# Minibinder design against a Bacillota GT2 family glycosyl transferase

A tryptophan, set beside a phenylalanine on a lysine-rich helical surface, is the most distinctive residue of this site on a GT2 family glycosyl transferase from Bacillota. The binder is a 68-residue, three-helix minibinder. All structures and changes in binding described here come from computation, not measurement.

Target sequence: MKISILMLTHNAPKYVKESIETVKRTTGVDYELIVVDNASKFWTKRLLKKLDSKGYIDKLYLNPENSLFAKGNNIASTMCSEDADMILLLNSDVRINSDDWLSKLVSIHPAEGGISSYGVVETEPIRADGYCMLINRELYDKYKLDEEFAWFWGVTKLESLVLKEGKSIVSVRDHENKIHHYGGKSGKGFKHAAGMGIDIEEVKKWFTTGKVEIIDHLD

Starting binder: MYDENMTFAEYDREFQSALERLERRGHTAAAAALRRALDNFRAAPSRETVLAVFDVIDEIEDSQDDLY

Here is the predicted structure of the unmutated complex.
Amino acid sequence: MKISILMLTHNAPKYVKESIETVKRTTGVDYELIVVDNASKFWTKRLLKKLDSKGYIDKLYLNPENSLFAKGNNIASTMCSEDADMILLLNSDVRINSDDWLSKLVSIHPAEGGISSYGVVETEPIRADGYCMLINRELYDKYKLDEEFAWFWGVTKLESLVLKEGKSIVSVRDHENKIHHYGGKSGKGFKHAAGMGIDIEEVKKWFTTGKVEIIDHLD
Amino acid sequence: MYDENMTFAEYDREFQSALERLERRGHTAAAAALRRALDNFRAAPSRETVLAVFDVIDEIEDSQDDLY
Repeated sequence: MKISILMLTHNAPKYVKESIETVKRTTGVDYELIVVDNASKFWTKRLLKKLDSKGYIDKLYLNPENSLFAKGNNIASTMCSEDADMILLLNSDVRINSDDWLSKLVSIHPAEGGISSYGVVETEPIRADGYCMLINRELYDKYKLDEEFAWFWGVTKLESLVLKEGKSIVSVRDHENKIHHYGGKSGKGFKHAAGMGIDIEEVKKWFTTGKVEIIDHLD
Repeated sequence: MYDENMTFAEYDREFQSALERLERRGHTAAAAALRRALDNFRAAPSRETVLAVFDVIDEIEDSQDDLY
């Protein structure tokens, strides 16, 4: 099994440095780190080139445009190795706190395919958060992130499509022993989706009838 | 990493911004080392003096001082 980690960067070089450096501690799983930089300023791009030259990054693309979350990750997905079985969406404002964070996420990943995550969005619908989200390569390649939606709704739509296909979602609520997310809460409930072109009832249907499991803590 | 598409004025601005961050954060020894390399670059702007400034910046980053 091989995992392609997709990380987008846009400025914030201290977060970028810490996330990429702490990803290097990962053991127990075969992975590649793919970084797409969305038009960062000089010192962030220089940092990325230096990290790349030191072997911390496996594939680096300096995008001259800020393509935002969905398009940026879709670009990164075209850079995955042919033998990558899984995609991990990983924010650049994280700190990896254990060597086994990724192998443990794999261990709880739905056996018949789907999504696993560190982080739960606690607003309705209760769902996986997108800052550390593992998905089967085949499912990501089929649906991708809808580039017409902001970060929250693009991720929520992808989750709903995975559930619609009869696959499962497993999310870990208390994950500080594995990974820290500096950005904090980022999810929004259905009340905030009004007028954004999201089919709320279709999305709600699949979260209501789908297989979503929340794990309170993972040792 | 010398970028032939950047002008010496552009390098000067970026180097000055790095120096100012070190000074604001109280990294006095690192700031002094960077200032010396920056002064040499300003006195004789060239590929060689740009690279010498980057050598100092790399040393600062490697020695635990935070450039950012």

Each step modifies the parent sequence, meaning the best design so far, and is compared with it. Substitutions always refer to the binder.

Step 1. M6Y, D65I, L67T and Y68F alter the terminal loops of the starting binder, which has no reliable placement from which to read contacts. Predicted binding is greatly improved, and all four are carried forward. Tyr6 packs against target Phe42 and hydrogen-bonds to Lys45, while Phe68 nestles among target Pro13, Lys14, Lys17 and Leu47. Thr67 grazes target Trp43, and Ile65 makes no lasting contact. The two rings plausibly anchor opposite ends of the chain, though their effects are not isolated.

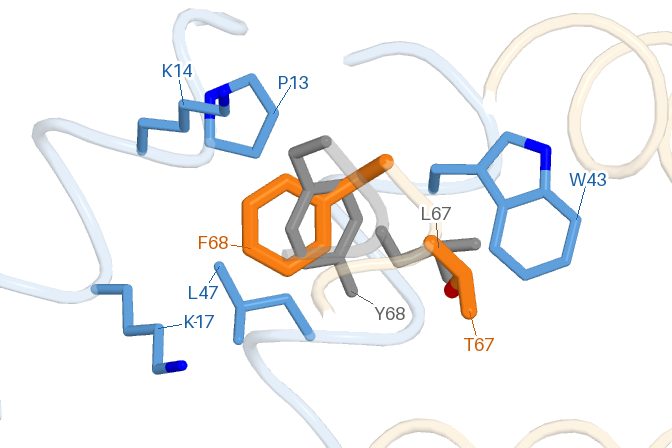
Y68F and L67T, with old side chains gray, new ones orange, and target Pro13, Lys14, Lys17, Trp43 and Leu47 blue. In every panel, a dashed line is a polar contact in that particular model; the discussion ignores those that don't recur across predictions.

Step 2. D58W and D66Y replace aspartates that form salt bridges, the first with target Arg46 and Lys50, the second with Lys17. T67L and F68Y restore the original residues by target Trp43 and the Pro13 patch. Predicted binding is much weaker. No dependable complex emerges, perhaps because charge pairs are lost as a hydroxyl enters a nonpolar contact.

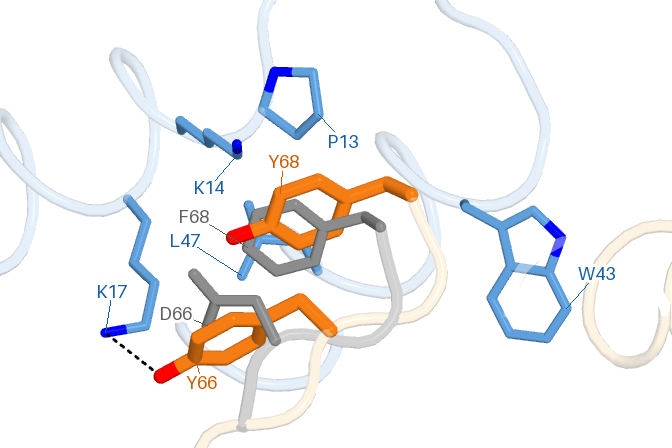
F68Y and D66Y near target Pro13, Lys14, Lys17 and Leu47.

Step 3. A18G in helix 1 and I57L in helix 3 change two residues that rest against target Trp43. The pair is predicted to improve binding and joins the parent sequence. Gly18 only brushes the indole, while Leu57 reaches both Trp43 and Arg46. Binder Ser17 gains a hydrogen bond to Trp43 and Arg21 packs against it, whereas Glu14 and Phe15 stop packing there and Tyr6 loses its bond to target Lys45. The helices may be settling into a better fit around the tryptophan.

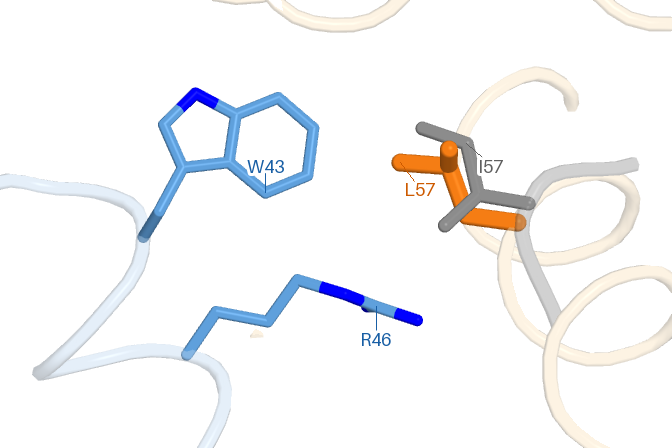
I57L beside target Trp43 and Arg46.

Step 4. E14H, R21K and L57F change three neighbors of target Trp43, including its hydrogen-bond partner Glu14. E61D shortens an acid paired with target Arg46 and Lys50. The variant is expected to be a far weaker binder. Its placement is uncertain, suggesting that shape and reach matter here even where charge is conserved.

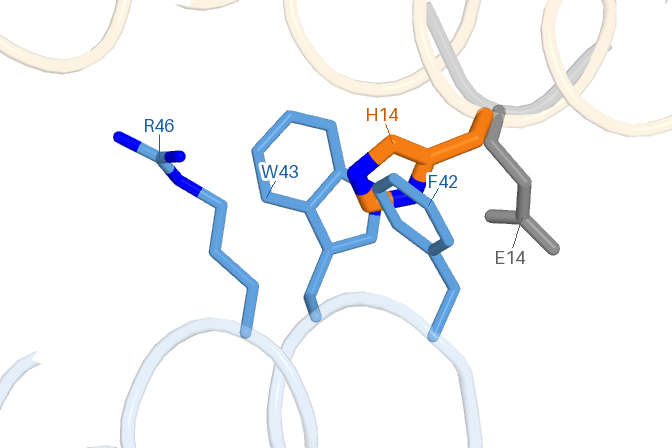
E14H overlaid on the parent's pose, with target Phe42, Trp43 and Arg46.

Step 5. M1Q changes a residue that skims target Arg46 and Lys49, E14V and R21Y change contacts with Trp43, and F68W enlarges the ring on the Pro13 patch. Predicted binding is sharply reduced, with no clear binding mode. Valine cannot make side-chain hydrogen bonds, and tryptophan may be too bulky for the patch.

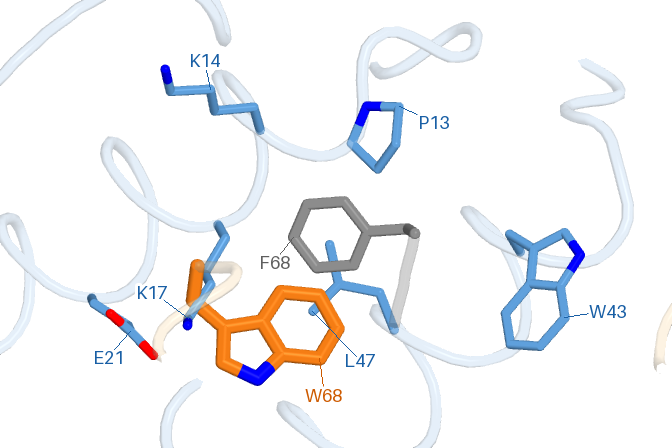
F68W overlaid on the parent's pose, among target Pro13, Lys14, Lys17 and Leu47.

Step 6. Y6S and Y11A replace two rings lying against target Phe42. D58N and D66P replace the acids paired with target Arg46, Lys50 and Lys17. The set is predicted to be highly damaging. The binder has no settled position, probably because aromatic packing and charge pairing are removed together.

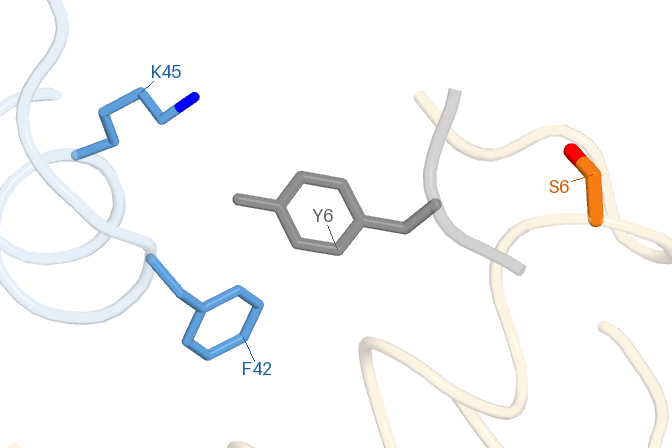
Y6S overlaid on the parent's pose, beside target Phe42 and Lys45.

Step 7. Y11V, S17W, D58T and F68I alter contacts with target Phe42, Trp43, the Arg46/Lys50 pair and the Pro13 patch, respectively. Together they are predicted to impair binding severely. No trustworthy interface remains; the loss of two rings, a hydrogen-bonding hydroxyl and a charge could all contribute.

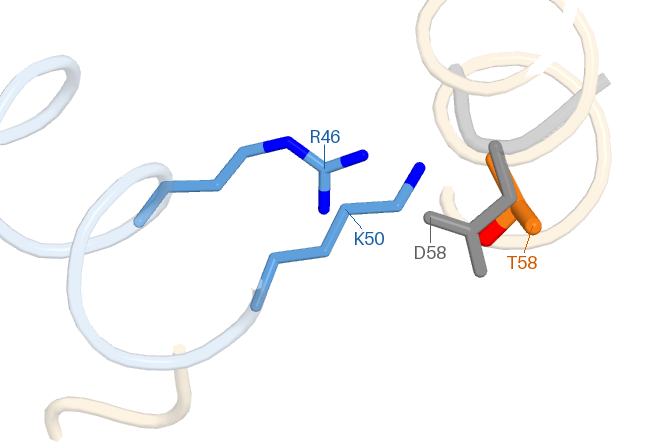
D58T overlaid on the parent's pose, facing target Arg46 and Lys50.

Step 8. R35K changes a helix 2 residue with no stable target contact, and F54L changes a helix 3 ring that leans on target Phe42. Predicted binding is stronger, and both enter the parent sequence. Lys35 stays clear of the target, and Leu54 lightly touches target Arg46. Elsewhere, binder Asp3 gains a salt bridge to Lys49 and Tyr6 regains its hydrogen bond to Lys45. The smaller leucine may let the N-terminal loop seat better, although this inference is indirect.

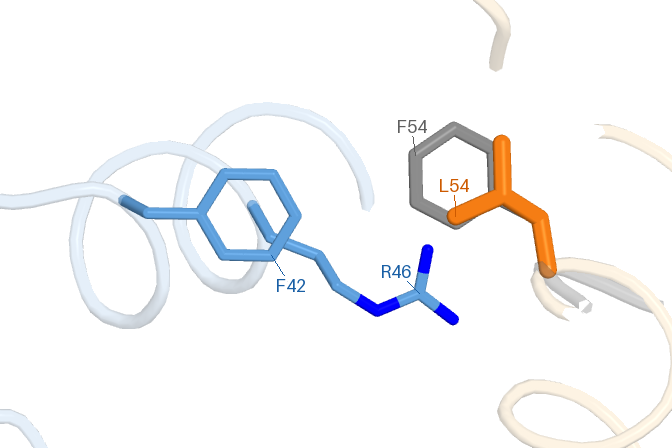
F54L with target Phe42 and Arg46.

Step 9. L54Y and L57E replace the leucines by target Arg46, the second also touching Trp43. D62W replaces an acid bridging target Lys50 and Lys54, and F68V shrinks the residue on the Pro13 patch. A much weaker binder is expected. It cannot be placed reliably, possibly because a carboxylate suits the indole face poorly and valine covers too little of the patch.

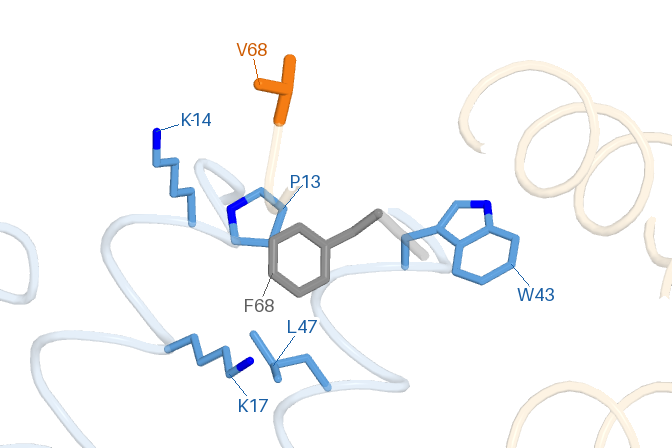
F68V overlaid on the parent's pose, among target Pro13, Lys14, Lys17 and Leu47.

Step 10. Y6M replaces the tyrosine contacting target Phe42 and Lys45, while F8N, E10Q and F41L change residues without persistent target contacts. Predicted binding is greatly reduced, and the docking becomes ambiguous. Beyond the missing tyrosine, replacing two phenylalanines might loosen the binder's own core.

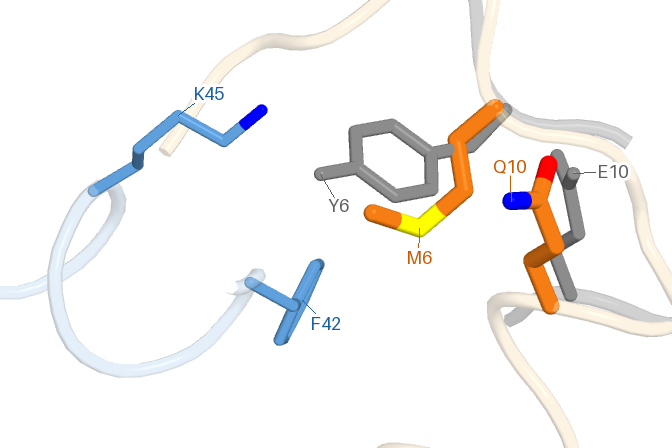
Y6M and E10Q overlaid on the parent's pose, near target Phe42 and Lys45.

Step 11. E14L replaces the glutamate that lies against target Phe42 and hydrogen-bonds to Trp43. T67I replaces a threonine that now packs against Trp43 too. The pair is predicted to be very damaging. No convincing complex forms, which suggests that this aromatic site needs some polar partners as well as nonpolar cover.

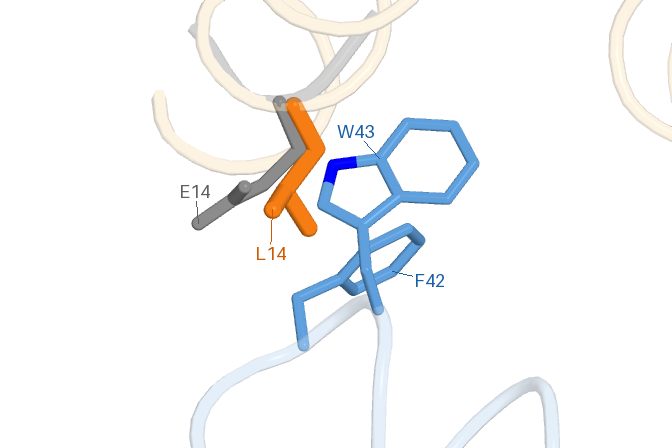
E14L overlaid on the parent's pose, beside target Phe42 and Trp43.

Step 12. Y6M and S17A replace the hydrogen-bond partners of target Lys45 and Trp43, while R24K and E59Q lie outside the steady interface. Predicted binding is far weaker, although the binder still docks. Met6 keeps the packing against target Phe42, but both hydrogen bonds disappear, a likely cause of the decline. The surviving pose also suggests that Y6M alone does not explain its loss in step 10.

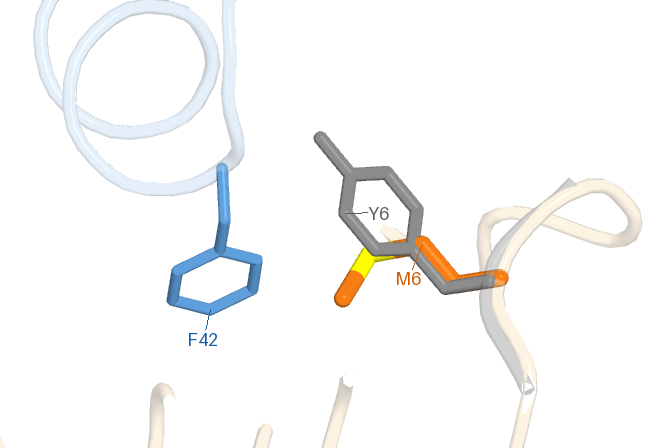
Y6M beside target Phe42, with the parent overlaid on the variant's pose.

Step 13. R21F replaces the arginine lying against target Trp43, and D58Y replaces an acid paired with Arg46 and Lys50. These substitutions are predicted to impair binding greatly. The binding geometry is unresolved; the rings presumably cannot make up for the salt bridges or a possible cation–π contact with the indole.

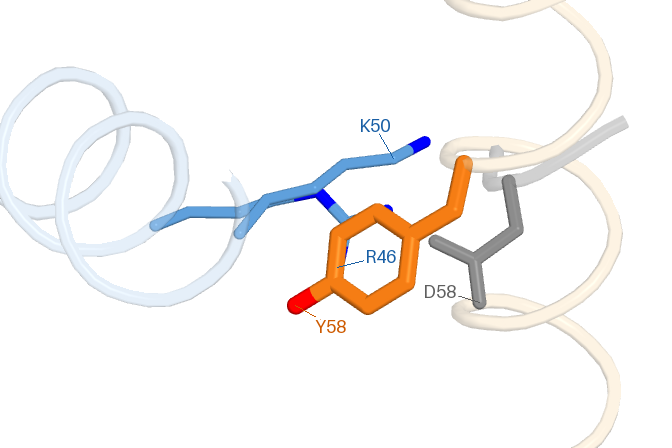
D58Y overlaid on the parent's pose, facing target Arg46 and Lys50.

Step 14. Y6F removes the hydroxyl by target Lys45, D58E and E61D swap acid lengths opposite Arg46 and Lys50, and D66G removes the partner of Lys17. Predicted binding is much reduced, with no well-defined interface. Carboxylate position may matter, but the missing hydroxyl, lost tail charge or added flexibility could equally be responsible.

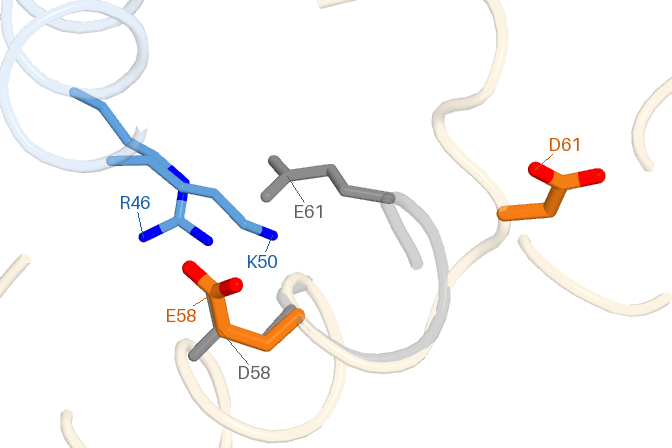
D58E and E61D overlaid on the parent's pose, facing target Arg46 and Lys50.

Step 15. F15R changes a helix 1 residue in glancing contact with target Phe42, and E61Q neutralizes a partner of Arg46 and Lys50. The variant is expected to be a far weaker binder. It finds no consistent position, plausibly because both substitutions make it less negative against a basic surface. Arginine may also disturb the binder's helix packing.

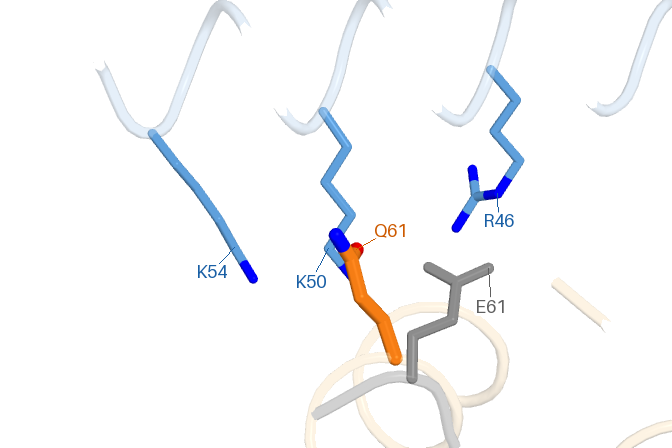
E61Q overlaid on the parent's pose, with target Arg46, Lys50 and Lys54.

The best design overall is that of step 8, with far stronger predicted binding than the start. It carries M6Y, A18G, R35K, F54L, I57L, D65I, L67T and Y68F.

Final binder: MYDENYTFAEYDREFQSGLERLERRGHTAAAAALKRALDNFRAAPSRETVLAVLDVLDEIEDSQIDTF

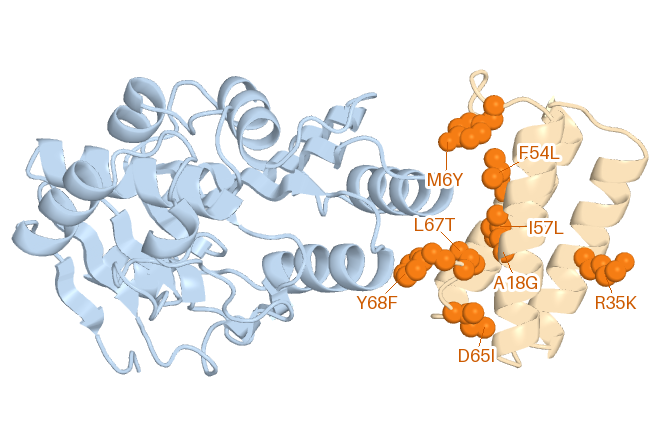
The final complex, with the target pale blue, the binder pale orange and side chains that differ from the start as orange spheres.

The predictions favor a binder that surrounds target Phe42 and Trp43 with both packing and hydrogen bonds. Binder Tyr6 and Tyr11 cover Phe42, with Tyr6 also bonding to Lys45. Arg21, Leu57 and Thr67 enclose Trp43, while Glu14 and Ser17 hydrogen-bond to it. At the tail, the favored residue is Phe68, set against target Pro13, Lys14, Lys17 and Leu47.

Around this center, the predictions favor acids opposite the target's basic residues: binder Asp58 and Glu61 for Arg46 and Lys50, Asp62 for Lys50 and Lys54, Asp66 for Lys17, and Asp3 for Lys49. They disfavor variants that remove the helix 3 or tail acids from these pairs, make the polar partners of Trp43 hydrophobic, or replace Tyr6, Tyr11 or Phe68. Because every step combines substitutions, each single-position preference remains an inference.